# Dressing two helices for a mixed surface: a minibinder against an ATP synthase subunit

Our target is the N-terminal domain of the ATP synthase F1 delta/epsilon subunit from Clostridia, or a protein containing it. The binder is a small helical protein of 93 residues. Here are the two chains, each numbered from its first residue.

Target sequence: MANMQLTIVTPSGLEYDGEAEFVRVRATTGDVAILPKHIDYAAALGRGRAKIVADGKPREADIDGGMLIVSQDKVEILTSNFLWTE

Starting design: NKGEKEIRLIMLELLLILEKPFGKGLAPELVKLMFDLLKELRKKYKKGVKDFTIKLKVSFKKDKKIKYVVIVTAKRKNGKPKLKVKIYEKKIN

Predicted starting complex, target first:
């Protein structure tokens, strides 16, 4: 089973550090979905709702600004504006 | 992984520094610079290189009147990483 390693980093620390099977974020050009074995990719993040699926369980968050960087099954989200939603 | 933790802090610091003058939604050249820095940092930490300097430079135009040159230096000495960012603005003649 293929997984990605996802970290979500804010000035307050790590908001997430673990495996993920799916990540969707709002890039400035539109929504982007990242799956395992994604090619190298980097994008500026706009304002939007993110979705993360791990162990089959979805979680959502609001993100405003930042960066998405994908390389070698590692997904980094760097942002100063992050809030898990219920 | 301690190396990845240090890398993440460097990348977040760079993001915050760049977003101040340029705002959210960084230019493609800056996105590529950040991507390249991440890859270089991972190479250094994977090889166990303890002291290093990575210097990256990009330039891009805005409004055909202004050229920006951004120079990022990431240095690790005595186990302490430091980030220096220089941003130059030049009107195009």
């Amino acid at each position: 089973m293929a997984n990605m390693q996802l970290t979500i980093v804010t000035p307050s620390g790590l908001e997430y550090d673990g495996e993920a099977e799916f990540v969707r974020v709002r890039a400035t050009t539109g929504d982007v979905a990242i799956l395992p074995k994604h090619i190298d990719y980097a994008a500026a993040l706009g304002r939007g709702r993110a979705k993360i699926v791990a162990d089959g369980k979805p979680r959502e968050a609001d993100i405003d600004g930042g960066m998405l960087i994908v390389s070698q099954d590692k997904v980094e989200i760097l942002t100063s504006n992050f809030l898990w939603t219920e | 992984n301690k190396g990845e933790k240090e890398i993440r802090l460097i990348m977040l610091e760079l993001l915050l520094i760049l977003e101040k003058p340029f705002g959210k939604g960084l230019a493609p050249e800056l996105v590529k610079l950040m991507f390249d820095l991440l890859k270089e940092l991972r190479k250094k930490y994977k090889k166990g290189v303890k002291d290093f300097t990575i210097k990256l430079k990009v330039s891009f135009k805005k409004d055909k009147k202004i050229k920006y040159v951004v120079i990022v230096t990431a240095k690790r000495k005595n186990g302490k990483p430091k980030l220096k960012v220089k941003i130059y603005e030049k009107k195009i003649n």

A word of caution: the structures and the binding outcomes I describe are all computed, sensible guesses from a predictive model, and none has been measured.

## The site

The target offers a patch of strands and connecting loops. Part of it is greasy: Val9, Pro11, Ala42 to Ala44, Met67, Ile69 and Leu78. Around that lie charges: Asp40, Asp64, Lys74 and Glu76.

The binder covers this patch with two helices and the loop between them. On helix 1, Arg8, Leu12, Leu15 and Glu19 face the target. Lys24 reaches over from the loop. On helix 2, Val31, Met34, Phe35 and Leu38 supply the greasy contacts, while Lys39 and Arg42 form salt bridges with the target's Asp40 and Glu76.

Each trial changes the best design so far, which I call the template. At first, that is the starting design.

## Helix 1 and the loop that follows it

Trial 1 is Lys24→Gln, in the loop. As a result of this substitution, affinity toward the target is predicted to be lost. In the template, the side chain of Lys24 hydrogen-bonds to the backbone of the target's Asp64, forms a salt bridge with that same residue and rests against Gly65. Gln24 keeps the hydrogen bond and the packing, but not the salt bridge. The likely reason is charge: a neutral side chain gives up the attraction to an acidic neighbor. The template stays.

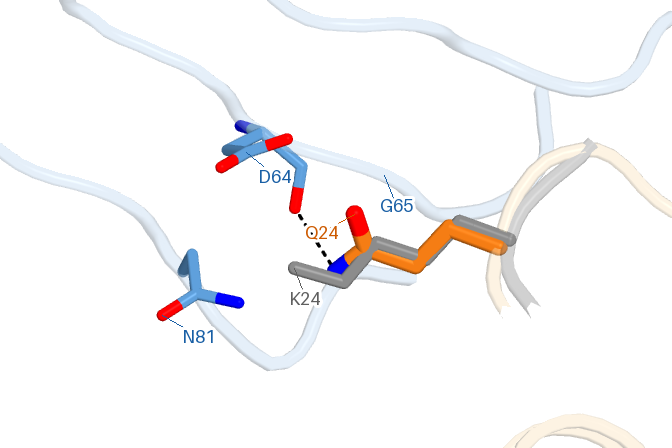
Lys24→Gln beside the target's Asp64, Gly65 and Asn81, with the old side chain in gray, the new one in orange and the target's residues in blue. The close-ups each come from a single predicted structure, whose polar contacts are dashed; some don't hold up in repeat predictions, and the text doesn't count them.

Trial 2 is Leu12→His, on helix 1. If it is introduced, the predicted verdict for binding is severe impairment. Leu12 nestles against the target's Thr10 and Pro11. With His12, the model no longer settles on a reliable pose, so there are no new contacts to read. My inference is that a polar ring is a poor replacement for a greasy side chain beside Pro11. The template is unchanged.

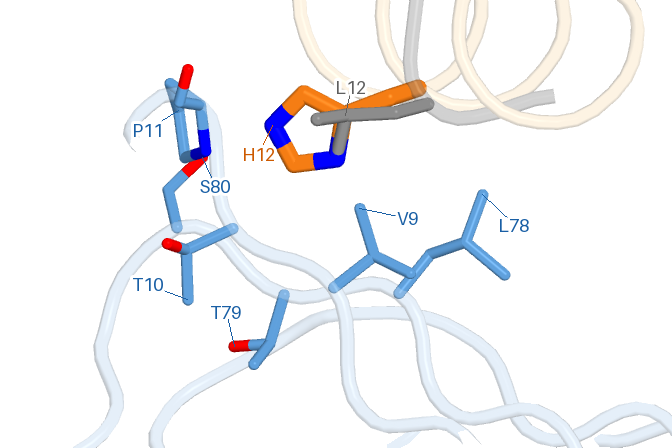
Leu12→His near the target's Thr10, Pro11 and Leu78.

Trial 3 is Gly25→Asp, next door to Lys24. The variant binds the target about equally, probably. Gly25 only grazes the target's Thr28, Ala44 and Leu45, and Asp25 only grazes Thr28. With so little contact before or after, there is little to gain or lose. The template stays as it was.

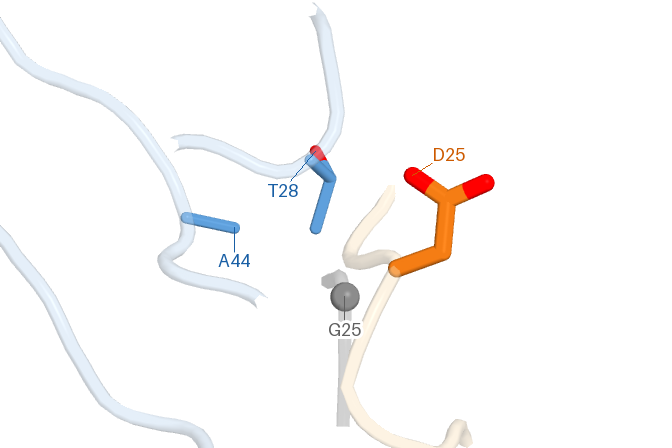
Gly25→Asp near the target's Thr28 and Ala44.

Trial 4 makes two substitutions, Glu19→Ser at the end of helix 1 and Val31→Ile on helix 2. Benchmarked against the template, this variant ranks far lower for predicted binding. The side chain of Glu19 hydrogen-bonds to the backbone of the target's Gly66, and Val31 sits against Ala42, Ala43, Ala44 and Met67. The double variant has no dependable pose, so this trial can't tell us which change does the harm. We keep the template.

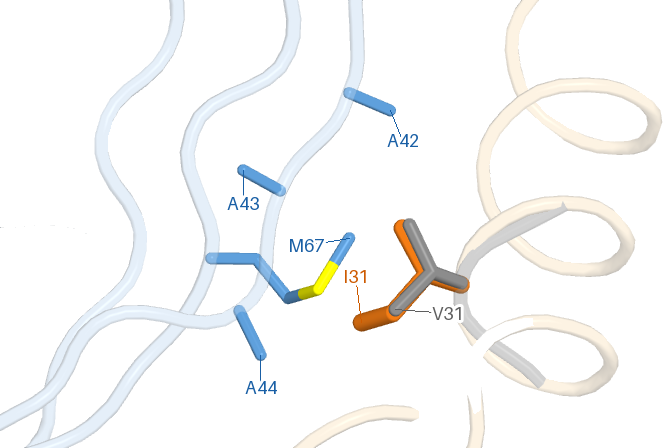
Val31→Ile, with the variant laid onto the earlier design's pose, near the target's Ala42, Ala43, Ala44 and Met67.

Trial 5 is Glu19→Lys, this time alone. If it is made, binding to the target is likely to be much poorer. Again the model loses its grip on the pose, and the hydrogen bond to Gly66 can no longer be counted on. The substitution reverses the charge at this position, which is the probable trouble. It also shows that a change at Glu19 can be enough to upset the prediction, though it doesn't clear Val31→Ile of blame in the previous trial. The template holds.

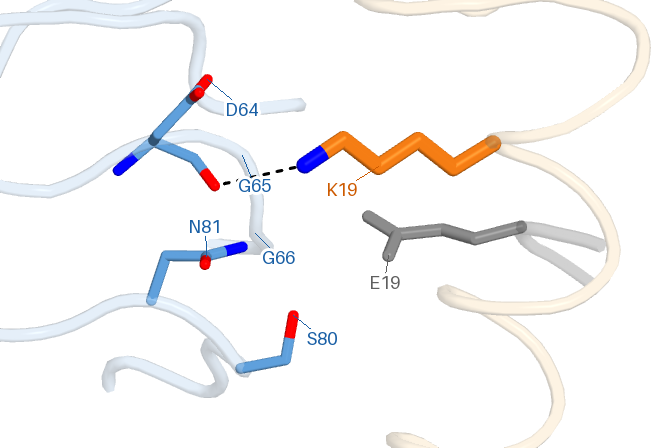
Glu19→Lys near the target's Asp64, Gly65 and Gly66.

Trial 6 returns to the loop with Lys24→Leu. The predicted outcome is a loss of affinity. Leu24 still lies against the target's Asp64 and Gly65, but both the hydrogen bond and the salt bridge to Asp64 are gone. As with Gln24, the side chain is neutral, and the inference is the same: packing alone doesn't replace a positive charge here. The template carries on.

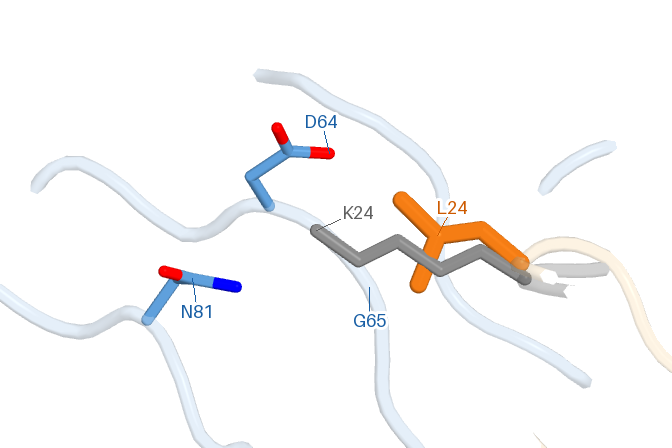
Lys24→Leu near the target's Asp64, Gly65 and Asn81.

## The outer face of helix 1

Trial 7 combines Arg8→Ile and Leu12→Phe. As a result of the pair, affinity toward the target is expected to be lost. Arg8 lies along the target's Thr7 and Val9, while Ile8 keeps only Val9. Phe12 spreads over more of the target than Leu12 does, adding Val9, Leu78 and Thr79 to Thr10 and Pro11. Meanwhile, the binder's Leu15 loses its contact with Leu78. Perhaps the bulkier ring crowds its neighbor, but the two changes aren't separated. The template stays.

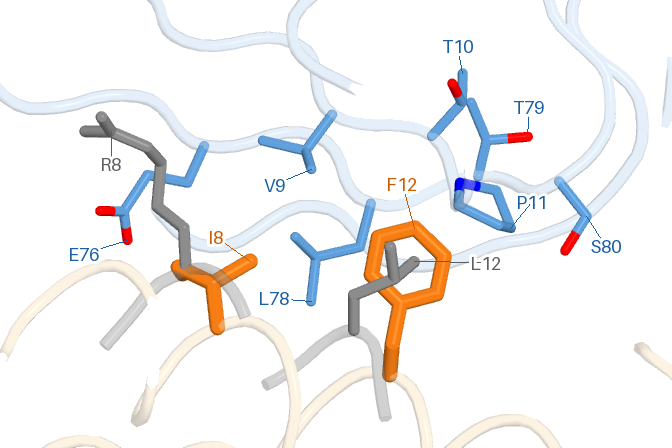
Arg8→Ile and Leu12→Phe near the target's Val9, Pro11, Glu76 and Leu78.

Trial 8 is Arg8→Leu, on its own. If it is introduced, the predicted verdict for binding is a large improvement. Leu8 keeps the contacts with the target's Thr7 and Val9 and adds one with Glu76. Arg8 has no salt bridge to give up, so a plausible reading is that a greasy side chain simply suits Val9 better than a charged one. Ile8 is greasy too, but it was seen only alongside Phe12, so it can't be judged alone. This variant becomes the new template.

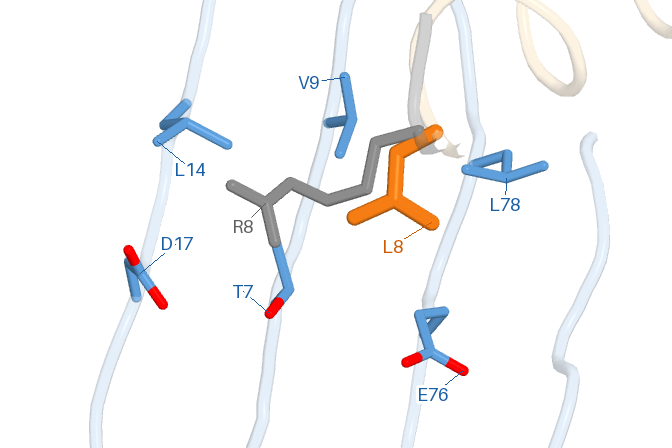
Arg8→Leu near the target's Thr7, Val9 and Glu76.

Trial 9 pairs Leu9→Met on helix 1 with Gly25→Asn in the loop. The variant binds the target about equally, probably. Leu9 has no steady contact, and Met9 merely brushes the target's Val9 and Thr10. Asn25 does settle against Thr28, and the binder's Leu15 picks up Met67. These small additions bring no predicted benefit, and the contacts don't say why. The Leu8 template remains.

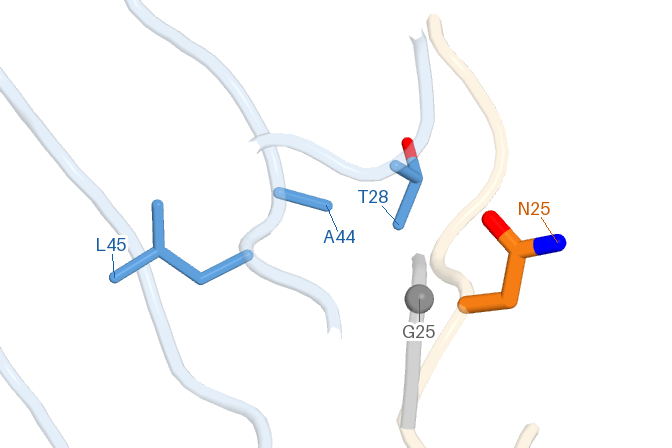
Gly25→Asn near the target's Thr28, Ala44 and Leu45.

## Helix 2 over Met67 and Ile69

Trial 10 substitutes Leu16→Met on helix 1 and Met34→Phe on helix 2. Benchmarked against the template, this variant ranks lower for predicted binding. Met16 makes firmer contact with the target's Pro11 than Leu16 does, and Phe34 still covers Met67, just as Met34 does. Nothing in these contacts accounts for the loss, and the pair can't be split. The template is kept.

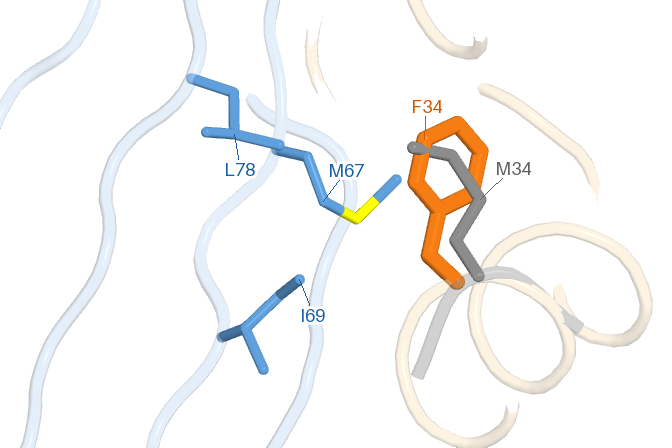
Met34→Phe near the target's Met67, Ile69 and Leu78.

Trial 11 is Met34→Lys. If it is made, binding to the target is likely to be far poorer. Lys34 forms a salt bridge with the target's Glu76 but gives up Met67, and the whole pose shifts. Some contacts appear elsewhere, including a salt bridge from the binder's Lys5 to Asp17. Others vanish: Leu15 leaves Leu78, and Lys24 leaves Asp64 and Gly65. The likely cause is a charged side chain where a greasy one had covered Met67, and the new salt bridges don't make up for it. The template stands.

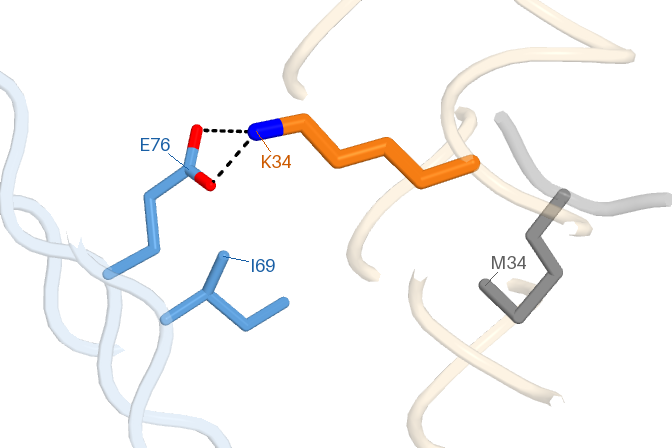
Met34→Lys, with the old binder laid onto the new pose, near the target's Ile69 and Glu76.

Trial 12 joins Phe35→Tyr on helix 2 with Leu56→Arg on a strand of the binder. The predicted outcome is a gain of affinity. Phe35 lies against the target's Asp40, Ala42, Ile69 and Ser71. Tyr35 keeps Ala42 and Ile69, and now hydrogen-bonds to Asp40. Residue 56 has no steady contact with the target in either form. The salt bridge from Lys24 to Asp64 disappears, yet the variant still comes out ahead. A ring that is both greasy and polar seems a good match for this mixed spot, although Arg56 may contribute in a way the contacts don't show. Both substitutions go into the new template.

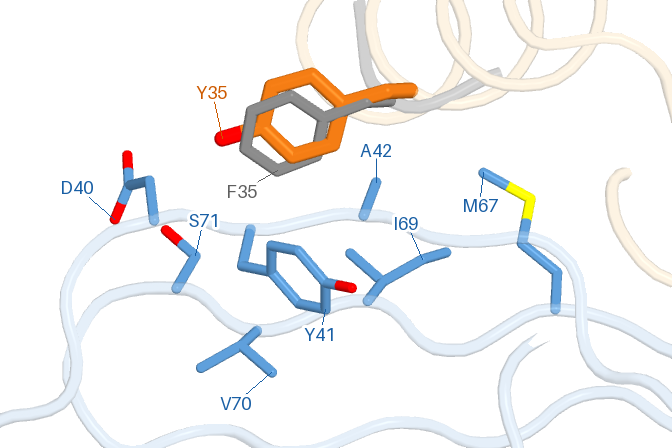
Phe35→Tyr near the target's Asp40, Ala42, Ile69 and Ser71.

## Along both helices and the loop

Trial 13 makes Met11→Phe on helix 1 and Lys24→Tyr in the loop. As a result, affinity toward the target is predicted to be heavily lost. Position 11 only skims the target's Leu78, before and after. Tyr24 still rests on Asp64 and Gly65, and even gains a hydrogen bond to Asn81. Losing the positive charge near Asp64 may matter again, but Phe11 shares the trial, and the contacts alone don't explain so large a drop. The template is unchanged.

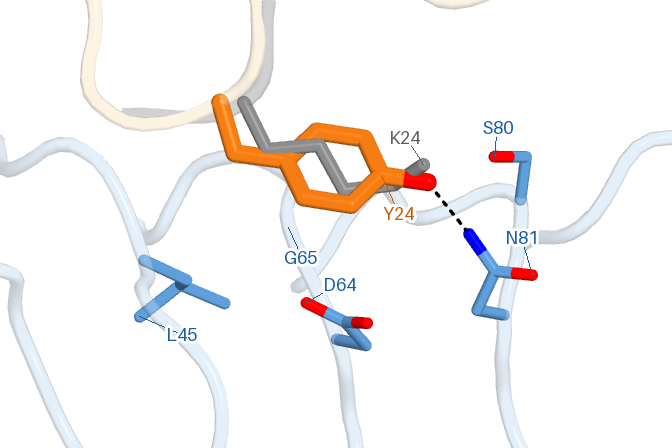
Lys24→Tyr near the target's Asp64, Gly65 and Asn81.

Trial 14 is Leu9→Met by itself. If it is introduced, the predicted verdict for binding is no change. Met9 just grazes the target's Val9, where Leu9 makes no steady contact. A swap between two greasy side chains at the margin probably has little to act on. The template remains.

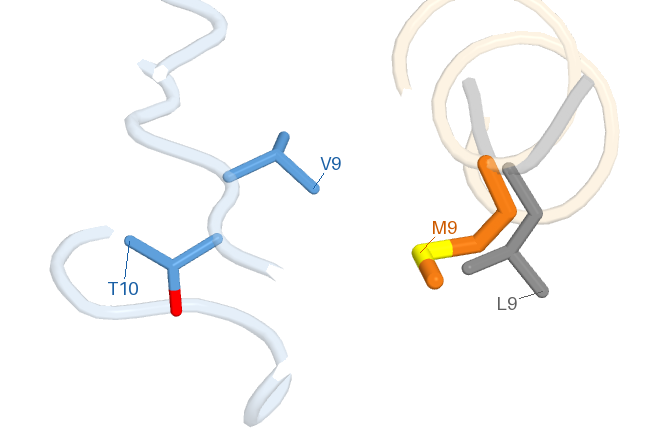
Leu9→Met near the target's Val9 and Thr10.

Trial 15 combines Glu4→Arg on helix 1 with Leu38→Ala on helix 2. The variant binds the target about equally, probably. Glu4 sits uneasily close to the target's Glu76, like charge near like, whereas Arg4 hydrogen-bonds to Thr7. On the other helix, Leu38 covers Ile69, and the smaller Ala38 hardly reaches it. A gain at one end may offset a loss at the other, but the pair can't prove that. The template stays.

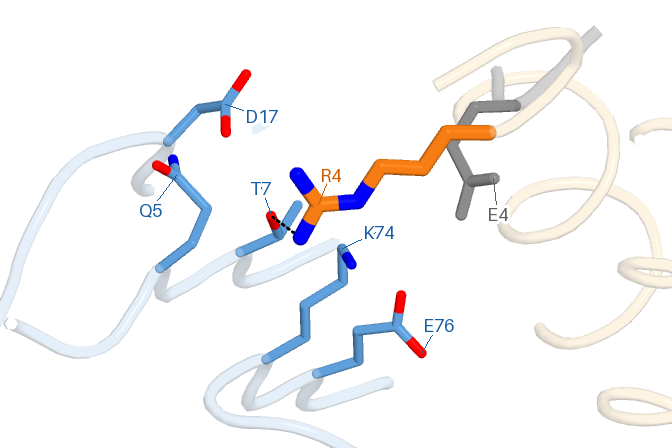
Glu4→Arg near the target's Thr7, Lys74 and Glu76.

Trial 16 substitutes Tyr35→Lys and Leu38→Ile, both on helix 2. Benchmarked against the template, this variant ranks far lower for predicted binding. Lys35 holds on to the target's Ala42 but loses Ile69 and the hydrogen bond to Asp40. Ile38 covers Ile69 much as Leu38 does. The contacts point toward position 35, where an aromatic ring gives way to a flexible charged chain, though the two changes come together. The template is kept.

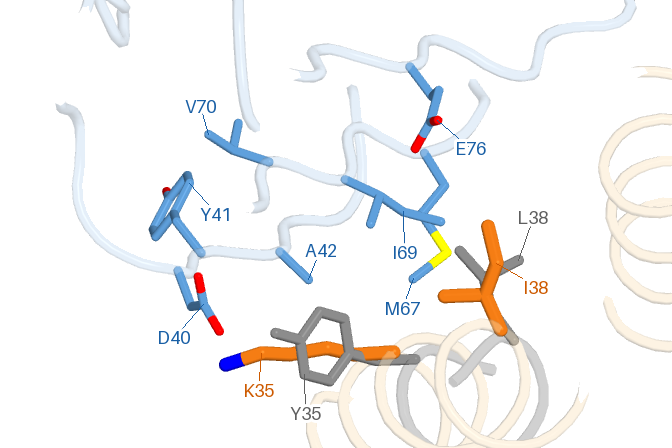
Tyr35→Lys and Leu38→Ile near the target's Asp40, Ala42 and Ile69.

## The design we end with

The best design is therefore the template from trial 12. It carries Arg8→Leu, Phe35→Tyr and Leu56→Arg, and its predicted binding is far better than that of the starting design.

Final design: NKGEKEILLIMLELLLILEKPFGKGLAPELVKLMYDLLKELRKKYKKGVKDFTIKRKVSFKKDKKIKYVVIVTAKRKNGKPKLKVKIYEKKIN

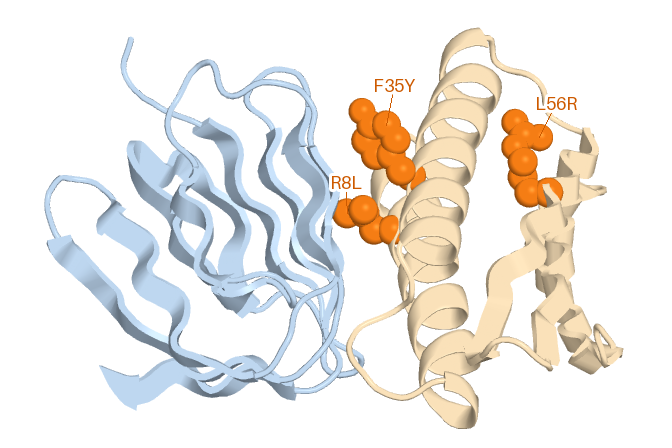
The whole final complex, with the target in pale blue, the binder in pale orange and the side chains that differ from the start shown as orange spheres.

## What this target wants from a binder

The predictions favor greasy side chains along the middle of both helices. At position 8, Leu beside the target's Val9 is the clearest gain. At position 12, Leu suits Thr10 and Pro11; His is strongly disfavored, and Phe is doubtful, having been tried only in a pair. At position 34, Met over Met67 is favored and Lys is clearly not.

Position 35 seems to want an aromatic ring that can also hydrogen-bond to Asp40. Tyr fits that description, with the reservation that it arrived together with Arg56.

Two polar positions also matter. Glu19 is best left alone, since reversing its charge undoes the predicted pose. Lys24 is best kept positive near Asp64: Gln and Leu each weaken predicted binding, and Tyr fares badly in company with Phe11.

Positions 9 and 25 tolerate change, but offer no predicted reward. So the advice is to keep grease over grease, to avoid placing a charge over Met67, and not to count contacts as if each were a gain. Several variants here make new ones and are still predicted to bind worse.